Target, 6-carboxy-5,6,7,8-tetrahydropterin synthase: MYELEKIFHFEAAHSLKHHDGKCQNIHGHSYVLHVVIRSKDLQTSGPKVNMIMDFQDVNNIVKPMIQKYLDHHFLNETLQSDSTTVEFVCKWIFDYLDPLIAGLYAITLYETASAKATYIRH

Starting binder, a nanobody: QVQLQESGGGLVQPGGSLRLSCAASGFTFDTVLESWVRQAPGEGREWVSSIFASSDRSYYADSVKGRFTIARDNVKNTLYLLMDSLKSDDTAVYYCARQYSRTGEESWGQGTQVTVSS

Predicted complex (target, then binder):
């Protein structure tokens, strides 16, 4: 079993309207996104031999999603949720990428250096 | 802990303009989001506007859209709020807030009073 991982960064704002904390206002975070792909096999021929997937092909799928929905966006609007928790955003990213990336195994999203969520394929 | 310091408030007539400033001292400023929040007498805090520190992308509350402009000066490390077409409903103490990218923590200033009255 092989595993491939690509790391991306973006900044976004969100609010947690249902949160009972002191500040239910808009908050910003510098997120770190890990995209994890698994395969039993490598490609056996062609220009991508011995790869699960070319990192540039991963970039060409993931970066447009980041630019359109995540980076420098208010996530409540672009992801259409009143509660854009790190868990929710993580799952949203997984669901977006799943039809686009064969072998997508997991999405990990860091909201801060010490706080993350992971959504793993069942 | 060094605080954020707002300035530029004052008494202004309806239809008038003000520019608020928020300066920081003694900080390394790796912020992700910087905001203005206001509090009118007897009310809770109301979000006014936010801007991403690494871009010009900004957001406004509906109540101020088209009248207020948020801006940053990266050289001076200063956040501004340009307020035009002021109304009596804009009377409040205005606070700046900065949210730090590394920790997710935030700091607040002590506020500056804006009073819109004839």
């Amino acid at each position: 079993m092989y595993e491939l991982e690509k790391i991306f960064h973006f900044e976004a704002a969100h609010s947690l309207k249902h949160h009972d904390g002191k500040c239910q206002n808009i908050h910003g975070h510098s997120y770190v996104l890990h995209v994890v792909i698994r395969s039993k096999d490598l490609q056996t021929s062609g220009p991508k031999v011995n790869m699960i997937m070319d990192f540039q092909d991963v970039n060409n799928i993931v970066k447009p999603m980041i630019q359109k929905y995540l980076d420098h966006h208010f996530l409540n609007e672009t992801l259409q949720s009143d509660s854009t928790t790190v868990e929710f955003v993580c799952k949203w990213i997984f669901d977006y990428l799943d039809p686009l990336i064969a072998g997508l195994y997991a999405i990990t999203l860091y909201e801060t250096a010490s706080a993350k969520a992971t959504y793993i394929r069942h | 802990q060094v605080q954020l310091q707002e300035s530029g408030g004052g008494l202004v007539q309806p239809g008038g303009s003000l520019r608020l400033s928020c300066a920081a001292s003694g900080f390394t400023f790796d912020t992700v989001l910087e905001s203005w929040v206001r509090q009118a007498p007897g009310e809770g805090r109301e979000w006014v506007s936010s801007i991403f520190a690494s871009s010009d992308r900004s957001y406004y509350a509906d109540s101020v859209k088209g009248r207020f402009t948020i801006a940053r000066d990266n050289v001076k490390n200063t956040l501004y709020l340009l307020m035009d077409s002021l109304k009596s409903d804009d009377t409040a103490v205005y606070y700046c807030a900065r949210q730090y990218s590394r920790t997710g923590e935030e700091s607040w200033g002590q506020g500056t009073q804006v009073t819109v009255s004839s």

The site combines target strand residues E11 to A13 and H27 to H29 with loop residues I26 and H72 to F74. The binder's CDR1 (V32, L33) and CDR3 (Q99) cover the region around target G28, framework W47 rests on target I26, and CDR2 (F52, S54, S55, R57, Y59) lines the target's H72 loop. Numbering runs sequentially along each chain and follows no antibody scheme. Every structure and every verdict on binding here is computed, not measured.

The first candidate carries L33F and E34M in CDR1, a pair that is expected to hurt. L33 sits against target A13, I26, H27 and G28, while E34 has no lasting contact. The mutant cannot be placed reliably, so crowding by the rigid phenyl ring is only a guess. The starting binder remains the parent sequence.

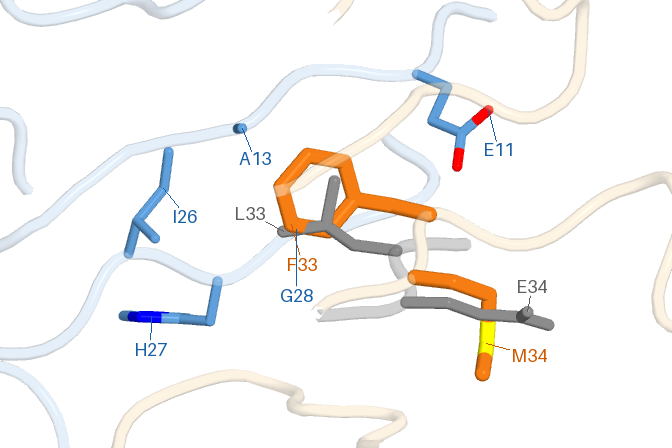
L33F and E34M near target A13, I26, H27 and G28, with old side chains gray, new ones orange and target residues blue. These views use one predicted model apiece and draw its polar contacts as dashes; the text counts only contacts that most of the models share.

Y59K in CDR2 with G104S in CDR3 leaves the prediction about level. Y59 hydrogen-bonds to the backbone of target H72 and F74. Lysine gives up those bonds but still touches F74 and forms a salt bridge with target E77, while S104 only grazes the target. The new charge pair may offset the lost bonds. Neither mutation is kept.

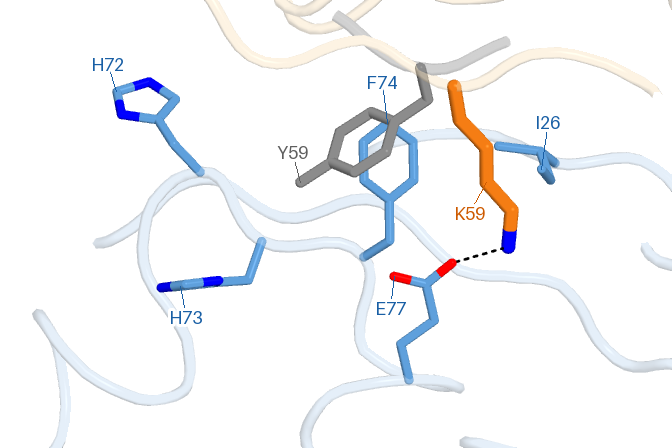
Y59K beside target H72, H73, F74 and E77.

The calculation disfavors F52T with R57L, both in CDR2. In the parent sequence, F52 lies across target A12, A13, H72 and H73, and R57 hydrogen-bonds to the H72 backbone and to H73. No dependable arrangement emerges for the mutant, but threonine presumably covers less surface, and a leucine side chain cannot donate hydrogen bonds.

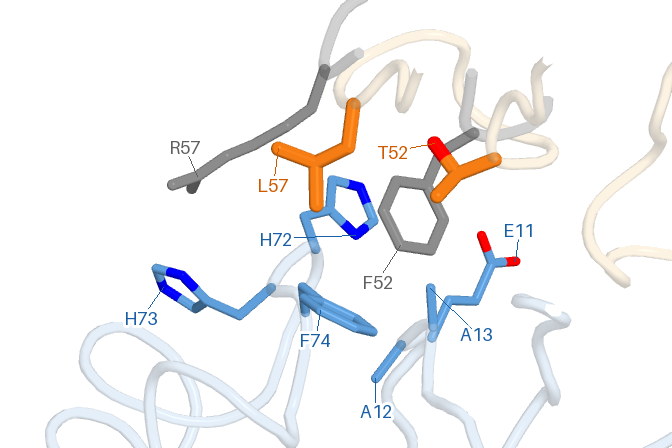
F52T and R57L with target A12, A13, H72 and H73.

V32L in CDR1 with Y59W in CDR2 gives a large predicted gain. L32 meets the same target residues as valine, E11, G28 and H29, and its extra carbon may fill the space better. W59 trades tyrosine's backbone hydrogen bonds for packing against target A13, I26 and F74, a nonpolar patch suited to a broad indole ring. Nearby, binder L33 retains only target H27, and Q99 settles against target G28. The credit cannot be divided, and both mutations enter the parent sequence.

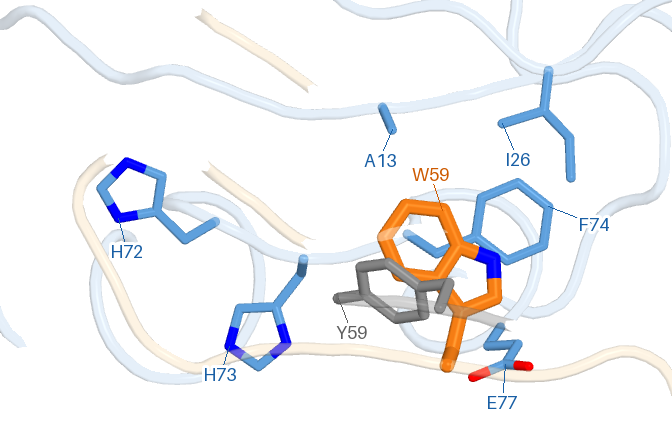
Y59W among target A13, I26, H72, H73 and F74.

L33Y in CDR1 with S55Y in CDR2 comes out far behind this new parent sequence in the prediction. L33 touches target H27 and S55 touches target H72. Either spot may lack room for a phenol ring, though the mutant's placement is too uncertain to tell.

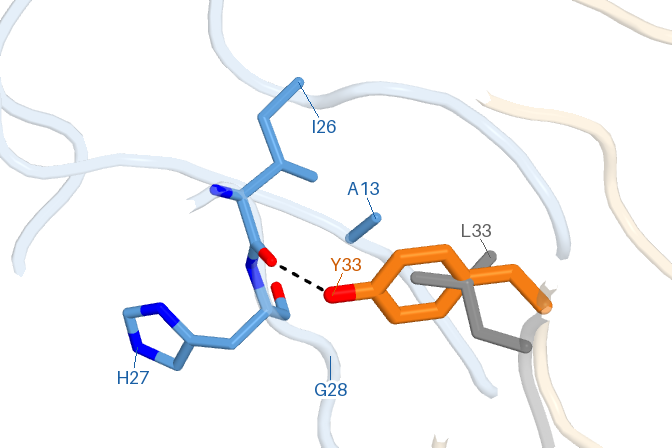
L33Y next to target A13, I26, H27 and G28.

Pairing L33Y with F52H instead is strongly disfavored by the calculation. Besides enlarging the residue beside target H27, this puts a smaller, more polar ring where F52 covers target A12, A13, H72 and H73. The alanine methyl groups plausibly prefer phenylalanine, but there is no trustworthy model of the new contacts.

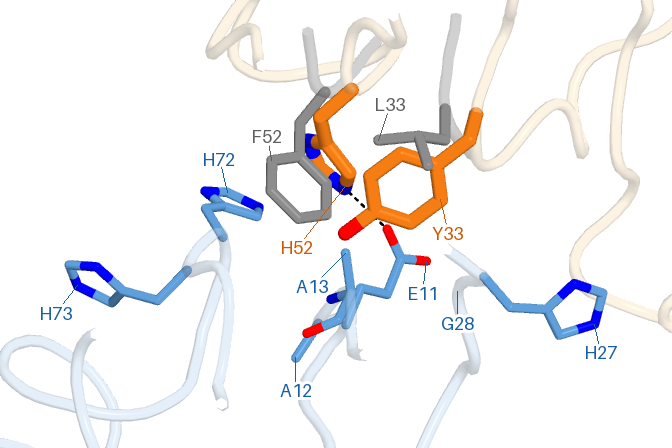
L33Y and F52H with target A12, A13, H27, H72 and H73.

L33K in CDR1 and Q99N in CDR3 together bring a large predicted loss. Lysine introduces a charge where leucine leans on target H27, and asparagine shortens the side chain with which Q99 reaches the backbone of target G28. The complex is left unresolved, so a buried charge and a missed hydrogen bond are both conjecture.

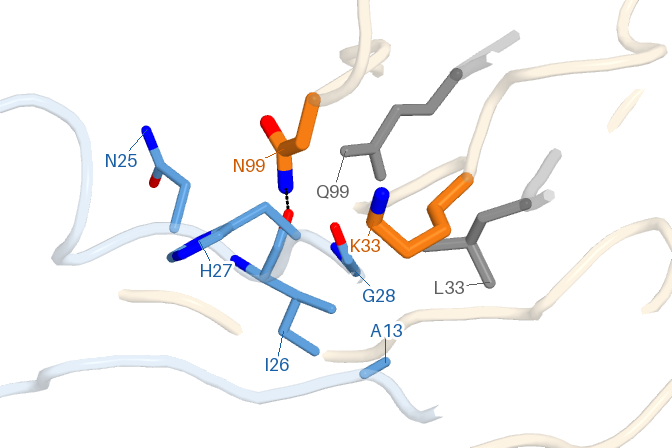
L33K and Q99N near target I26, H27 and G28.

The CDR2 pair F52S and S54Q is expected to hurt badly. Serine removes the ring that spans the target's A12 strand and H72 loop, and glutamine lengthens a residue that already hydrogen-bonds to target H72. Lost packing is a reasonable suspect, although this candidate finds no convincing position on the target.

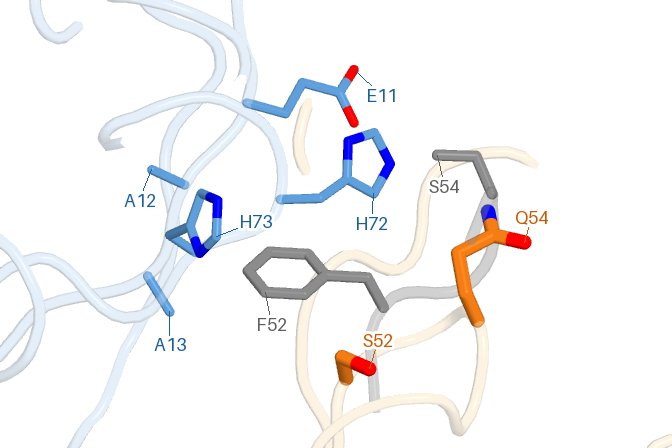
F52S and S54Q facing target E11, A12, A13, H72 and H73.

With S55A in CDR2 and Q99E in CDR3, the prediction falls far behind the parent sequence. A55 loses serine's contact with target H72. E99 still hydrogen-bonds to the target G28 backbone, and its packing moves from G28 to H27. These modest changes do not explain so large a loss; the cost of partly burying a carboxylate may contribute.

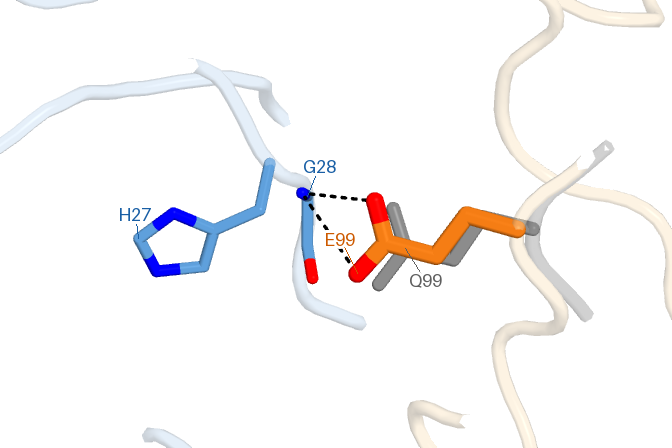
Q99E beside target H27 and G28.

W59Y in CDR2 with S101R in CDR3 makes little predicted difference. Tyrosine regains its bonds to the backbone of target H72 and F74 but gives up target A13 and I26. Where S101 merely brushes target S30, arginine reaches target E11 and forms a salt bridge. A gain at one position could be masking a loss at the other. The parent sequence keeps W59 and S101.

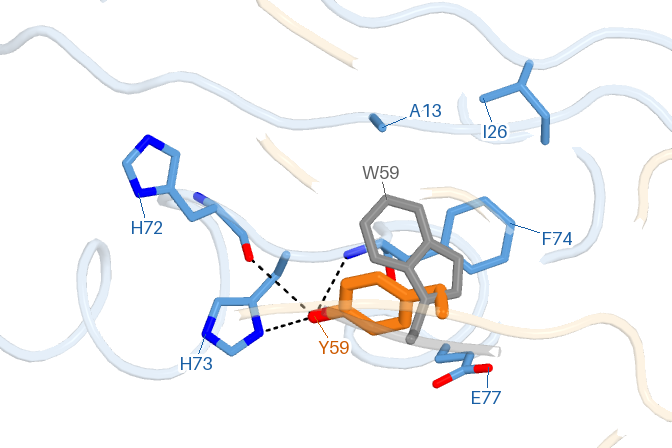
W59Y with target A13, I26, H72, H73, F74 and E77.

A predicted loss follows from L32I in CDR1 with S55T in CDR2. I32 holds target G28 and H29 but no longer reaches E11, while T55 touches target H72 as serine does. Isoleucine branches closer to the backbone than leucine, which may fit this surface less well, though threonine could share the blame.

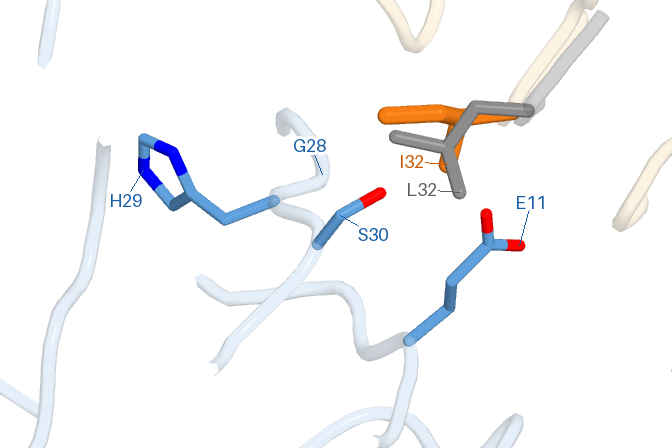
L32I against target E11, G28, H29 and S30.

The calculation strongly disfavors F52V with S55Y in CDR2. Valine is hydrophobic but probably too short to replace a ring stretching from target A12 to H73, and tyrosine adds bulk where serine meets target H72. The mutant has no reliable binding geometry against which to check either idea.

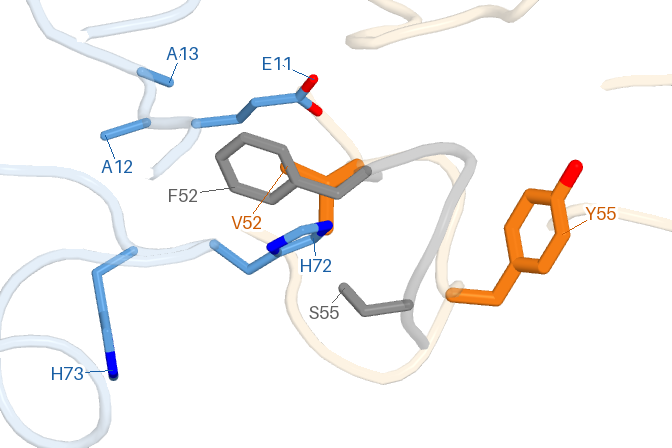
F52V and S55Y near target A12, A13, H72 and H73.

S54N in CDR2 with Q99S in CDR3 comes out behind in the prediction. N54 keeps the hydrogen bond to target H72 and adds one to target E11. S99 still bonds to the target G28 backbone but leans on H27 instead of G28. Meanwhile binder S55 loses target H72 and W59 loses target I26, so the lost packing may outweigh the added contacts.

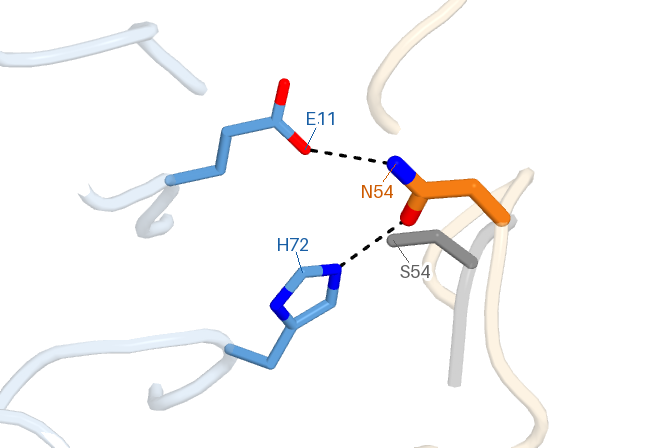
S54N with target E11 and H72.

L32F in CDR1 with W59Y in CDR2 produces a large predicted loss. F32 exchanges target H29 for A12, and the whole binder shifts. Y59 touches target F74 and E77 without its earlier backbone bonds, and binder L33 and S55 lose target H27 and H72 respectively. Since Y59 is tolerated alongside S101R, the phenyl ring at position 32 is the likelier cause of the displacement.

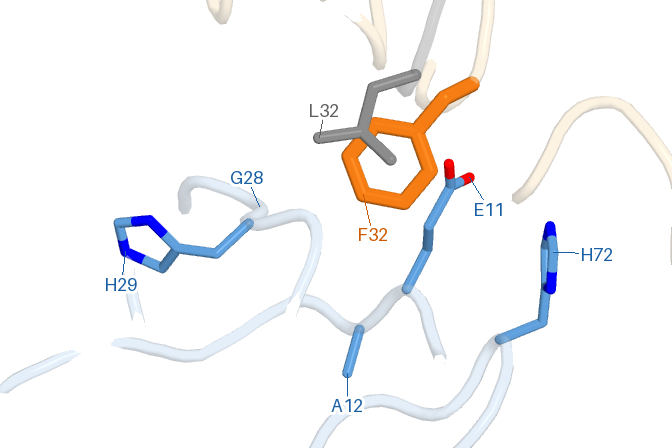
L32F among target E11, A12, G28 and H29.

S54D in CDR2 with S101R in CDR3 is expected to help. R101 replaces a glancing contact at target S30 with packing and a salt bridge at target E11. D54 retains the hydrogen bond to target H72 and now also packs against it, as binder S55 lets go. The aspartate lies close to the like charge of E11, a repulsion that the arginine may soften. Neither mutation is tested alone, and both join the parent sequence.

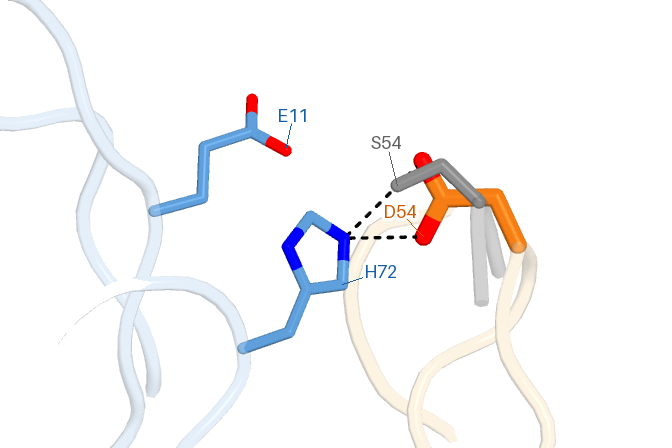
S54D beside target E11 and H72.

Against this updated parent sequence, L32A in CDR1 with R57K in CDR2 is heavily disfavored by the calculation. Alanine loses all of leucine's steady contacts with target E11, G28 and H29. K57 touches target H72 but lacks arginine's hydrogen bonds to the D71 and H72 backbone, despite carrying the same charge. Binder R101 also stops packing against target E11, so both sides of the interface appear to loosen.

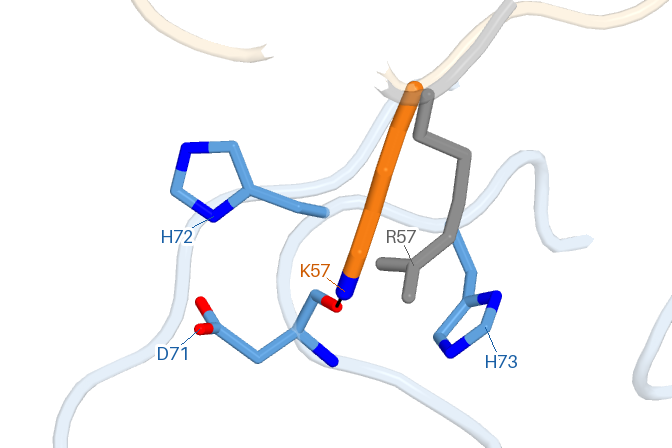
R57K along target D71, H72 and H73.

L33I in CDR1 with R57N in CDR2 roughly ties with the parent sequence in the prediction. I33 keeps target A13 and drops H27. N57 keeps a hydrogen bond to the target H72 backbone while losing D71 and H73. An aliphatic residue at 33 and a backbone partner at 57 may be enough. The pair is not carried forward.

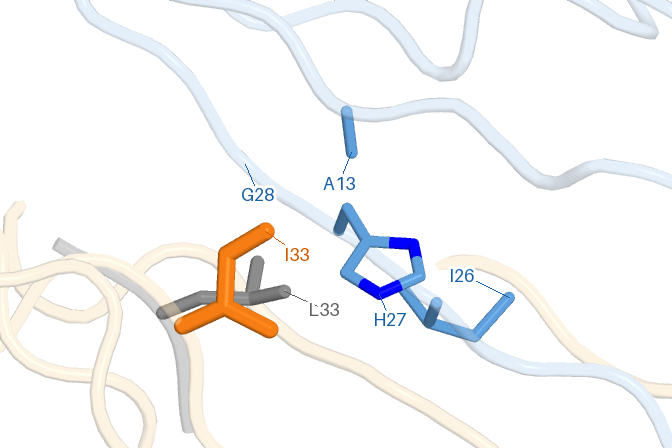
L33I near target A13, I26, H27 and G28.

L32N in CDR1 with D54Q in CDR2 is expected to hurt considerably. Asparagine is close to leucine in size but polar, and it keeps target E11 while losing G28 and H29. Q54 only skims target H72, where aspartate makes a hydrogen bond. Position 32 seems to need nonpolar bulk, and glutamine may be too long for position 54.

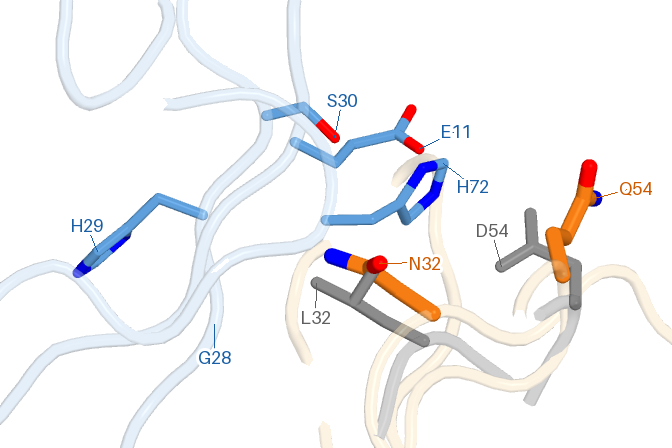
N32 and Q54, from L32N and D54Q, with target E11, G28, H29 and H72.

L32K in CDR1 with R101P in CDR3 comes out far behind in the prediction. Lysine still lies against target G28 and H29 but, despite its positive charge, loses target E11. Proline removes the salt bridge to E11, scarcely reaches target S30 and may constrain the loop. Releasing that glutamate from both positions is a plausible cause.

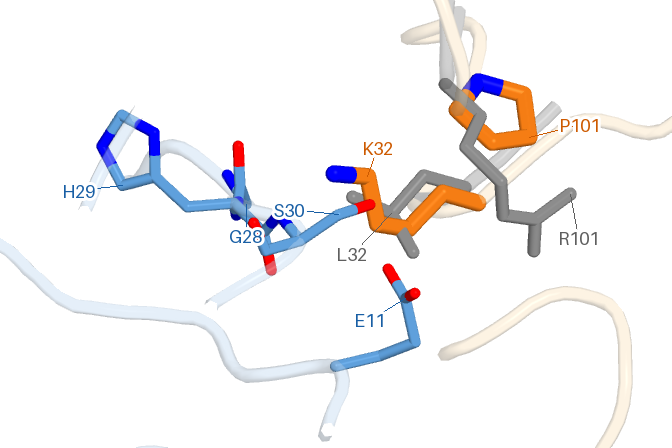
L32K and R101P near target E11, G28, H29 and S30.

The best design overall carries V32L, S54D, Y59W and S101R. It comes out far ahead of the starting binder in the prediction, and its interface is modelled with moderate confidence.

Final sequence: QVQLQESGGGLVQPGGSLRLSCAASGFTFDTLLESWVRQAPGEGREWVSSIFADSDRSWYADSVKGRFTIARDNVKNTLYLLMDSLKSDDTAVYYCARQYRRTGEESWGQGTQVTVSS

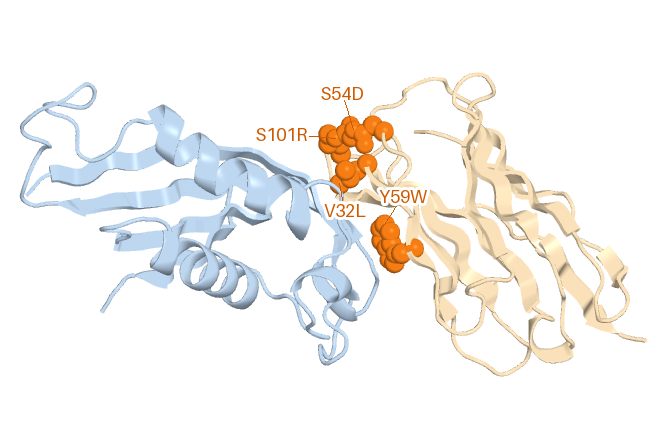
The whole final complex, with the target pale blue, the binder pale orange and the side chains that differ from the start as orange spheres.

On this target, the predictions favor closely fitted nonpolar packing supported by polar contacts, though every preference is inferred from paired mutations. The packing comes from leucine at binder position 32 against target E11, G28 and H29, leucine or isoleucine at 33 near target A13, and phenylalanine at 52 across target A12, A13, H72 and H73. Tryptophan at 59 covers target A13, I26 and F74, with tyrosine a possible alternative, and the unvaried W47 also meets target I26.

For polar contacts, the calculation favors a short hydrogen-bonding residue such as aspartate at 54 for target H72, together with arginine at 101 for target E11. It accepts arginine or asparagine at 57 for the target H72 backbone, and prefers to keep glutamine at 99 for the target G28 backbone. The changes to avoid are those that accompany predicted losses: a smaller, beta-branched, polar or aromatic residue at 32, a ring or charge at 33, glutamine at 54, proline at 101, and the tested replacements of F52, S55 and Q99.